A nanobody against a Marinimicrobia DUF503 protein

A methionine on a β-strand was the landmark of this site on the DUF503 domain-containing protein from a Marinimicrobia bacterium. Around it lay a tyrosine, a lysine and a helix bearing two glutamates. The structures here were modelled, and every effect on binding is a prediction drawn from them.

Target sequence, possibly a single domain: MTIGFLKLDIYLPGASSMKDKRSVVNSIKSRVRNKYNVSIAETEPNNYWGKVSLGIATINDSYSVVSNTLADIEKFIETNFSVVIMGRTVEYL

Starting nanobody: QVQLQESGGGLVQAGGSLRLSCAASGSDDDGLVTGWYRQAPGKQRELLASILSGGRTQYADSVKDRFTISRDNAKNTVYLQINSLKPEDTAVYYCNSVYEDPGGPWYPYWGQGTQVTVSS

Predicted complex (target, then binder):
Amino acid sequence: MTIGFLKLDIYLPGASSMKDKRSVVNSIKSRVRNKYNVSIAETEPNNYWGKVSLGIATINDSYSVVSNTLADIEKFIETNFSVVIMGRTVEYL
Amino acid sequence: QVQLQESGGGLVQAGGSLRLSCAASGSDDDGLVTGWYRQAPGKQRELLASILSGGRTQYADSVKDRFTISRDNAKNTVYLQINSLKPEDTAVYYCNSVYEDPGGPWYPYWGQGTQVTVSS
Repeated sequence: MTIGFLKLDIYLPGASSMKDKRSVVNSIKSRVRNKYNVSIAETEPNNYWGKVSLGIATINDSYSVVSNTLADIEKFIETNFSVVIMGRTVEYL
Repeated sequence: QVQLQESGGGLVQAGGSLRLSCAASGSDDDGLVTGWYRQAPGKQRELLASILSGGRTQYADSVKDRFTISRDNAKNTVYLQINSLKPEDTAVYYCNSVYEDPGGPWYPYWGQGTQVTVSS
């Protein structure tokens, strides 16, 4: 049994307000939840609309399924949204 | 105080190529990330490609096979090679770099843009 946690730090170049940030973040969360069996949430709230940190967690009995799922989600965010992934960390438990 | 200057735009026939340059001044440090964007009249600004200070790149699917982003650290310049140009690539192309003070927020800077016009 493996638990995986992925943290992404994301630059939002198209956002010019906290309302824009909320819209983009909600869209990412919704589309990721609809496609993948994961928990996703904004971590480390901040006052700057150009930055968001997202935490993504999943569990499976297979390490490779956890690892591949998290890699697929990172790529899905990168290619389906006009956002820039600035940093990532991954942990397995 | 960071200033970005785009160059390399112009008029080109379909099928041609251009190399756009984004030169940064006003900082001794590299930006955390530099990205190229474009905006056609009446459309939203579109992210095309980005490059992190460590060299990791990211591309929009729409341009992945035709565009290449690269960095010359010695010149503090980021390039976008745009090949196999089509009339729908006509737009103003912008670069954007993000900087950070230690422990501070991210500071994005935008260039003024360079026009790319592709004729048939």

Numbering runs sequentially along each chain, without an antibody scheme. Initially, the nanobody's CDR1 and CDR2 leaned on target M86, CDR3 covered target Y11, and R56 in CDR2 paired with the helix glutamates E74 and E78. Each candidate carried mutations in the nanobody and was compared with the parent, the best design so far.

The first candidate combined V to L at position 33 in CDR1 with R to N at position 56 in CDR2, and ranked far worse. V33 had rested on target M86 and R56 had supplied the salt bridges. Without them no reliable pose emerged, and the blame could not be apportioned.

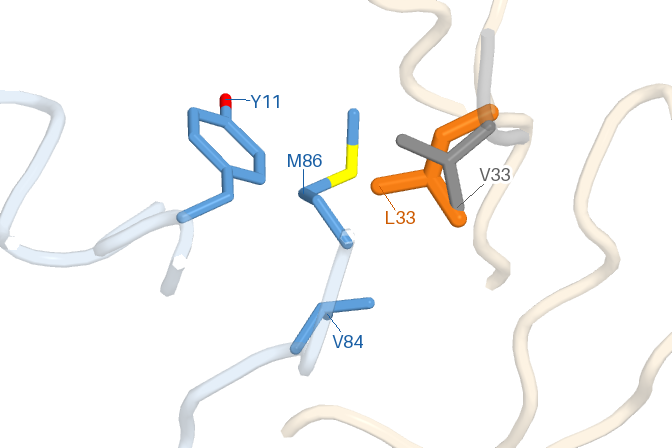
V to L at position 33 near target Y11, V84 and M86, with the old side chain gray, the new one orange and target residues blue. In every panel, a dashed line is a polar contact in that particular model; the description keeps to bonds found in a majority of the models.

With W to I at position 106 in CDR3, predicted affinity increased. The tryptophan had spread across target D9, I10, Y11, K51 and M86; isoleucine kept only Y11, K51 and M86, while the backbone of nanobody G104 gained a hydrogen bond to K51. The smaller side chain probably let the loop settle better. This became the parent.

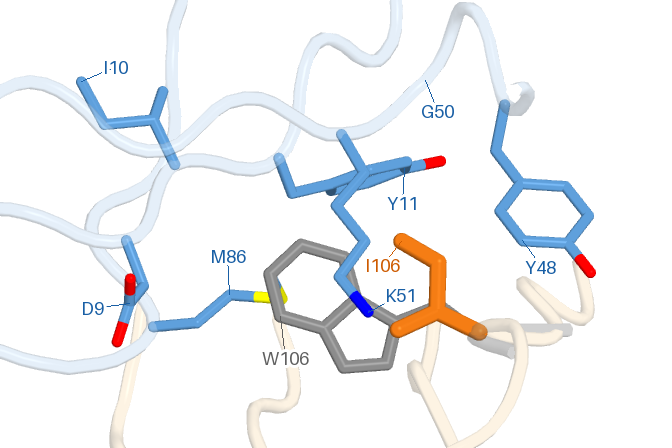
W to I at position 106 among target D9, I10, Y11, K51 and M86.

Two CDR3 mutations, E to N at position 100 and P to E at position 108, came out ahead in the prediction. E100 had lacked a stable partner, whereas asparagine hydrogen-bonded to target K51 and lay against M86. E108 preserved the proline's packing on target Y11 and added a hydrogen bond to it. Either could have helped, and both were carried into the new parent.

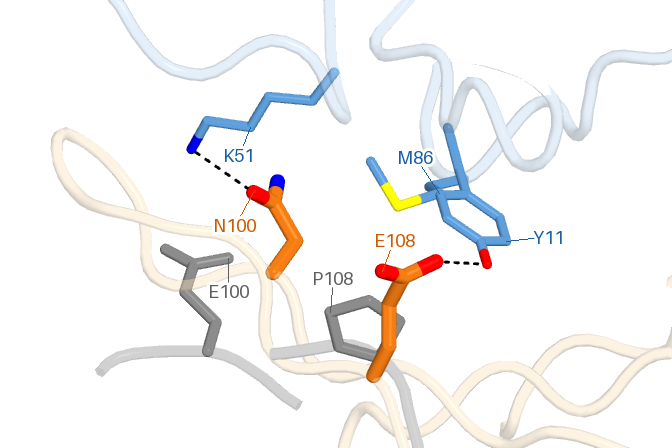
E to N at position 100 and P to E at position 108, with target Y11, K51 and M86.

P to Y at position 105 in CDR3 gave a far poorer predicted binder. Tyrosine met target Y48 just as proline had, but nanobody N100 lost both K51 and M86. Proline's rigidity may have been holding the loop in register.

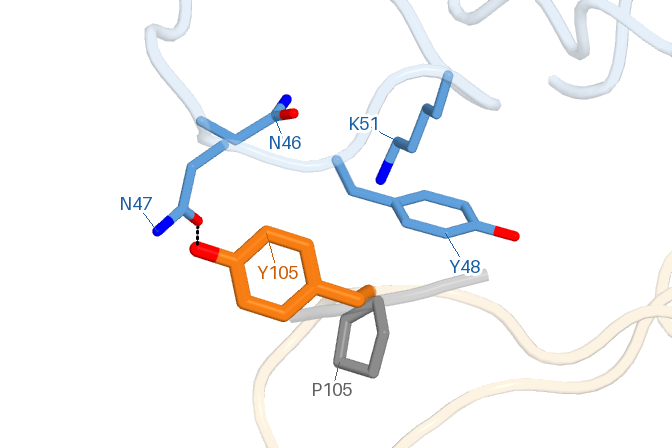
P to Y at position 105 beside target Y48 and K51.

After I to L at position 106, predicted affinity was essentially unchanged. Leucine gave up target G50 but retained Y11, K51 and M86, suggesting that either aliphatic shape could fill this spot. The parent kept its isoleucine.

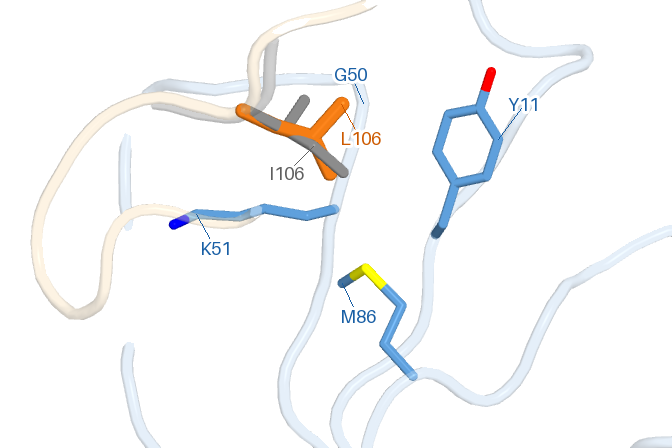
I to L at position 106 with target Y11, G50, K51 and M86.

V to I at position 33 ranked about level with the parent and was not retained. Both β-branched residues sat against target M86, so the extra carbon apparently added little. Elsewhere, nanobody I106 left target G50, and framework K64 drew near the like-charged target K75.

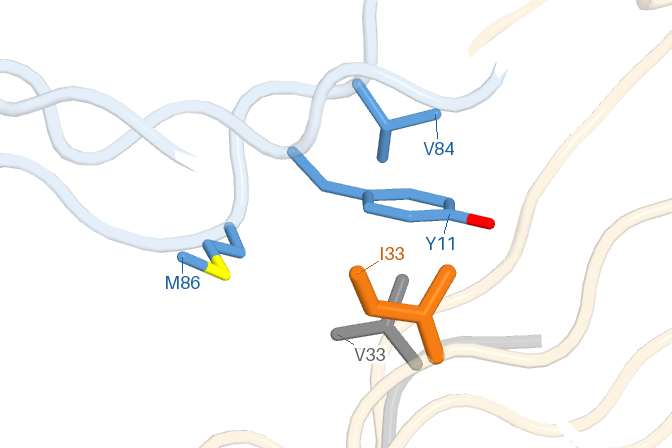
V to I at position 33 near target Y11, V84 and M86.

Predicted affinity decreased sharply with V to L at position 98 and N to L at position 100, both in CDR3. No dependable pose was found. Leucine could not replace the hydrogen bond from N100 to target K51, and may have been too long where V98 met Y11; these effects were not separated.

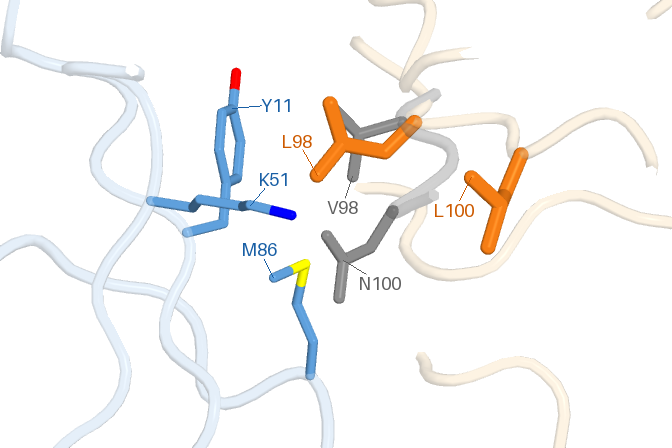
Leucines at positions 98 and 100, overlaid on the parent's pose near target Y11, K51 and M86.

The candidate with R to K at position 56 and N to P at position 96 in CDR3 fell behind in the prediction. Lysine bonded to the backbone of target E78, T79 and F81 instead of pairing with E74, and proline forfeited the asparagine's hydrogen bond to Y11. The nanobody shifted, so keeping the positive charge had not sufficed in this combination.

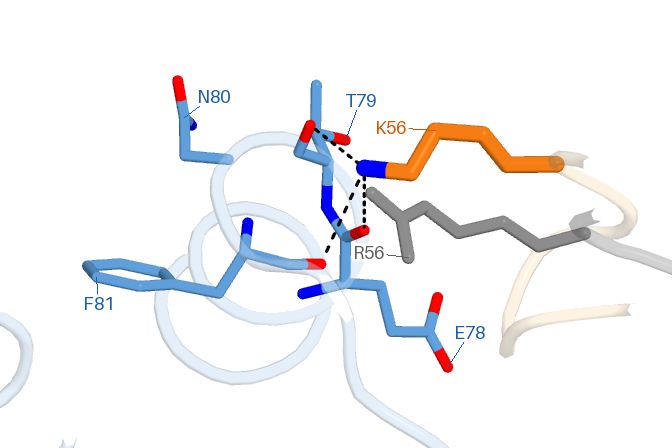
R to K at position 56 near target E78, T79 and F81, with the parent overlaid on the new pose.

L to V at position 52 in CDR2, together with N to W at position 100, ranked worse. Valine still reached target M86, and tryptophan lay across D9, I10, K51 and M86. However, the position 100 hydrogen bond to K51 disappeared, as did the salt bridge from nanobody R56 to E74. The broader packing seemingly did not repay these polar losses.

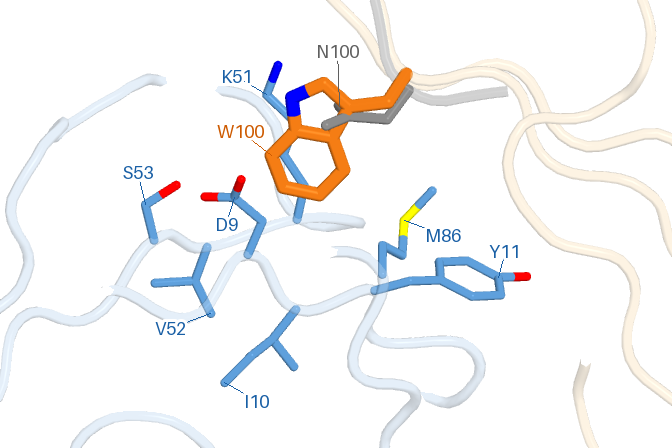
N to W at position 100 with target D9, I10, K51 and M86.

For R to L at position 56, predicted affinity was much lower. Leucine offered no charge to target E74, and the complex could not be placed with confidence. Made alone, this mutation was good evidence that the arginine helped anchor CDR2 to the acidic helix.

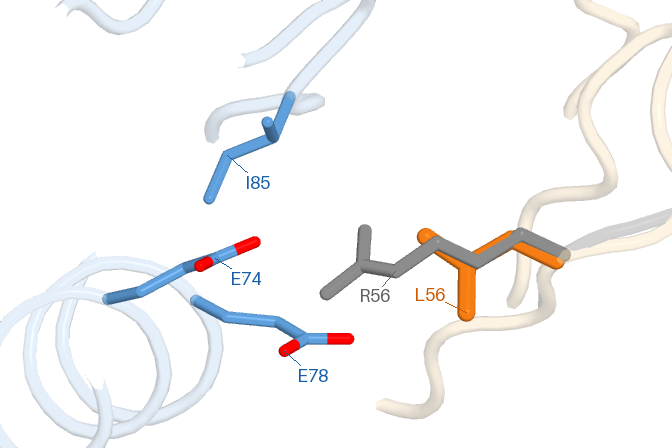
R to L at position 56, overlaid on the parent's pose near target E74, E78 and I85.

E to M at position 108 came out far behind in the prediction. Glutamate had both touched and hydrogen-bonded to target Y11, and methionine left no convincing pose. Losing that bond was probably only part of the reason, since the original proline had allowed a pose without it.

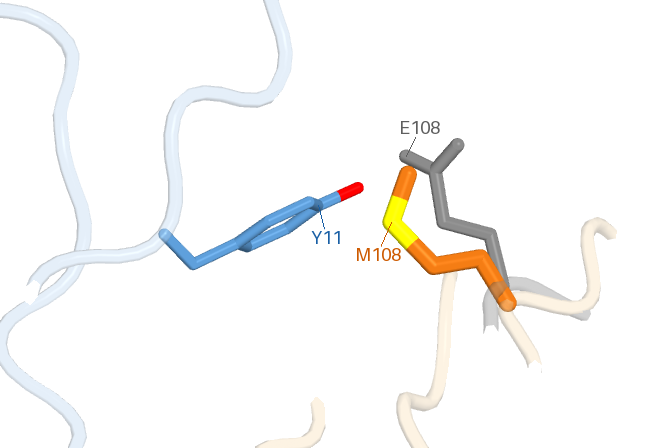
E to M at position 108, overlaid on the parent's pose beside target Y11.

Pairing S to G at position 50 in CDR2 with G to F at position 103 in CDR3 produced a much poorer predicted binder. Glycine surrendered the serine's contact with target V84, while phenylalanine found no lasting partner where G103 had grazed Y48 and K51. The pose moved and nanobody I106 left K51, perhaps because the loop needed glycine's flexibility.

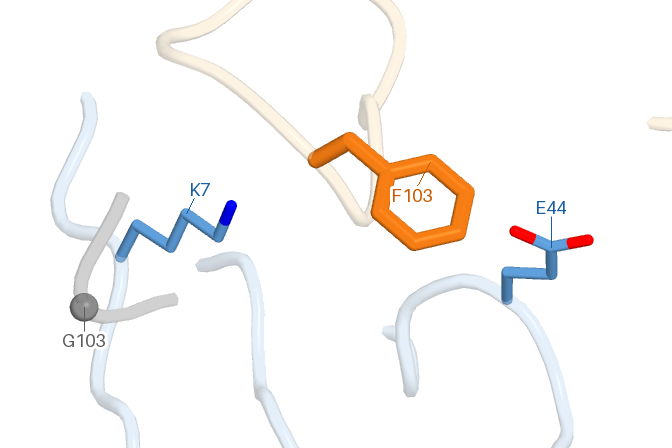
G to F at position 103 with target K7 and E44, the parent overlaid on the new pose.

V to F at position 98 with G to S at position 104 ranked far worse, yielding no trustworthy pose. A ring may have crowded target Y11 where valine had fitted, or serine may have disturbed the backbone geometry that let G104 bond to K51.

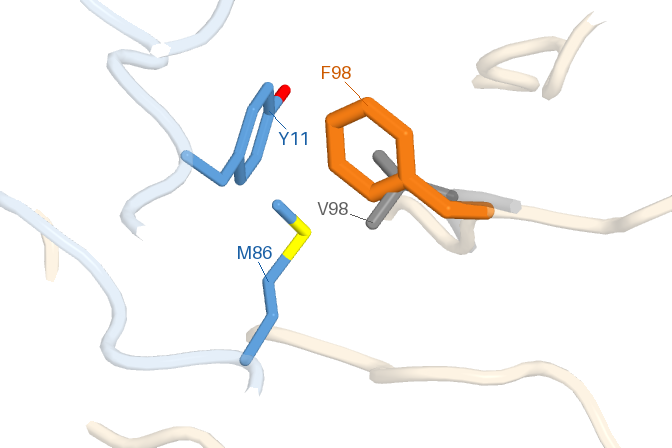
V to F at position 98, overlaid on the parent's pose near target Y11 and M86.

With Q to D at position 58 in CDR2 and N to S at position 100, predicted affinity decreased steeply. Q58 had lain against target E78 and bonded to the backbone of V83 and I85. Aspartate is shorter, lacks the amide donor and would bring negative charge near E78, while serine might fall short of K51. With the pose unresolved, neither explanation could be checked.

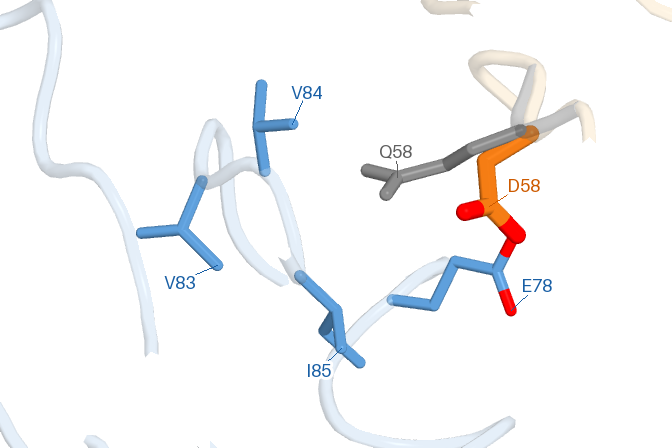
Q to D at position 58, overlaid on the parent's pose near target E78, V83, V84 and I85.

L to Y at position 52 plus N to F at position 100 finished well behind in the prediction. Tyrosine traded target M86 for V84 and a hydrogen bond to the I85 backbone, while phenylalanine covered D9, K51 and M86 without the asparagine's hydrogen bond. Nanobody Q58 lost its own bond to I85 and R56 lost E74, so the new contacts appeared to displace established ones.

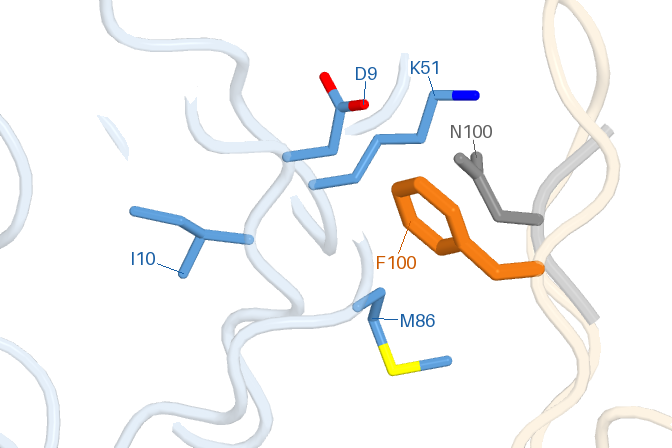
N to F at position 100 with target D9, I10, K51 and M86.

Predicted affinity was far lower for V to H at position 98. A polar ring replaced the small hydrophobic contact with target Y11, and no credible pose remained. Read alongside the leucine and phenylalanine candidates, this single mutation suggested there was little room beyond valine.

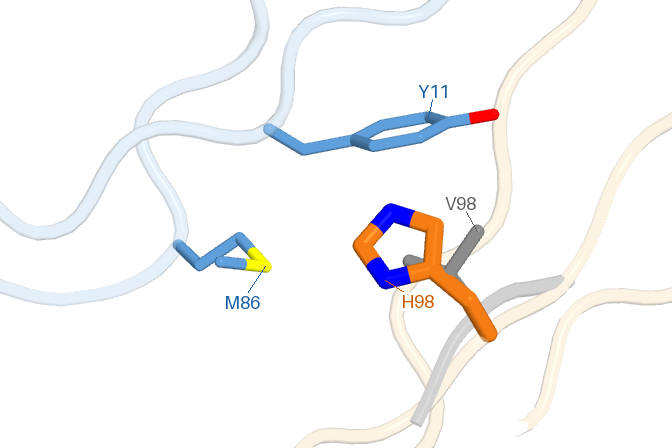
V to H at position 98, overlaid on the parent's pose near target Y11 and M86.

P to G at position 105 with I to W at position 106 ranked much worse. Glycine only skimmed target Y48, where proline had packed, and tryptophan again extended to D9 and I10. Nanobody N100 lost K51 and M86, and the D101 backbone also released K51. A looser loop, a bulkier side chain or both could have been responsible.

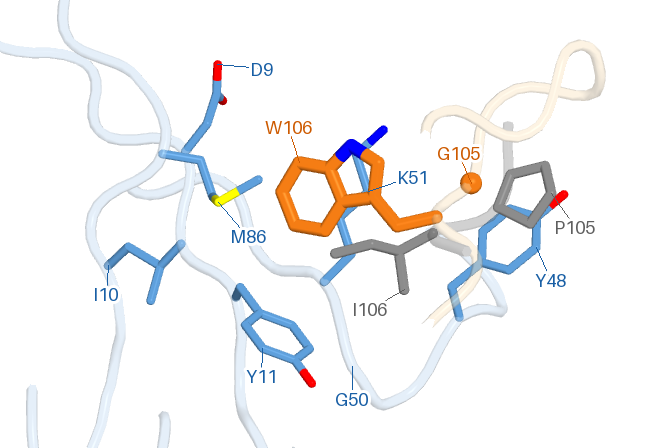
P to G at position 105 and I to W at position 106, with target D9, I10, Y11, Y48, K51 and M86.

The best design overall carried three CDR3 mutations: E to N at position 100, W to I at position 106 and P to E at position 108. It ranked far better than the start, with moderate confidence in its modelled interface.

Final nanobody: QVQLQESGGGLVQAGGSLRLSCAASGSDDDGLVTGWYRQAPGKQRELLASILSGGRTQYADSVKDRFTISRDNAKNTVYLQINSLKPEDTAVYYCNSVYNDPGGPIYEYWGQGTQVTVSS

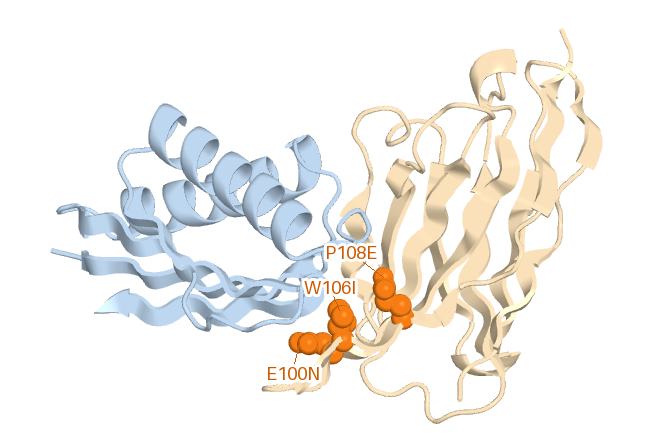
The final complex, with the target pale blue, the nanobody pale orange and side chains differing from the start as orange spheres.

For this target, the predictions favored compact hydrophobic side chains surrounded by well-placed polar ones. Target Y11 and M86 were best served by valine at nanobody position 98, isoleucine or leucine at 106, and valine or isoleucine at 33, with L52 completing the cover. The favored polar partners were N96 and E108 for Y11, N100 and the CDR3 backbone for K51, R56 for E74, and Q58 for the backbone of V83 and I85, although only positions 56 and 108 were tested singly. Proline at 105 suited target Y48. The predictions argued against extra bulk at 98 or 106 and against hydrophobic replacements at 56 or 108. More tentatively, because those mutations came in pairs, they discouraged aromatics at 100 and replacing the glycines at 103 and 104.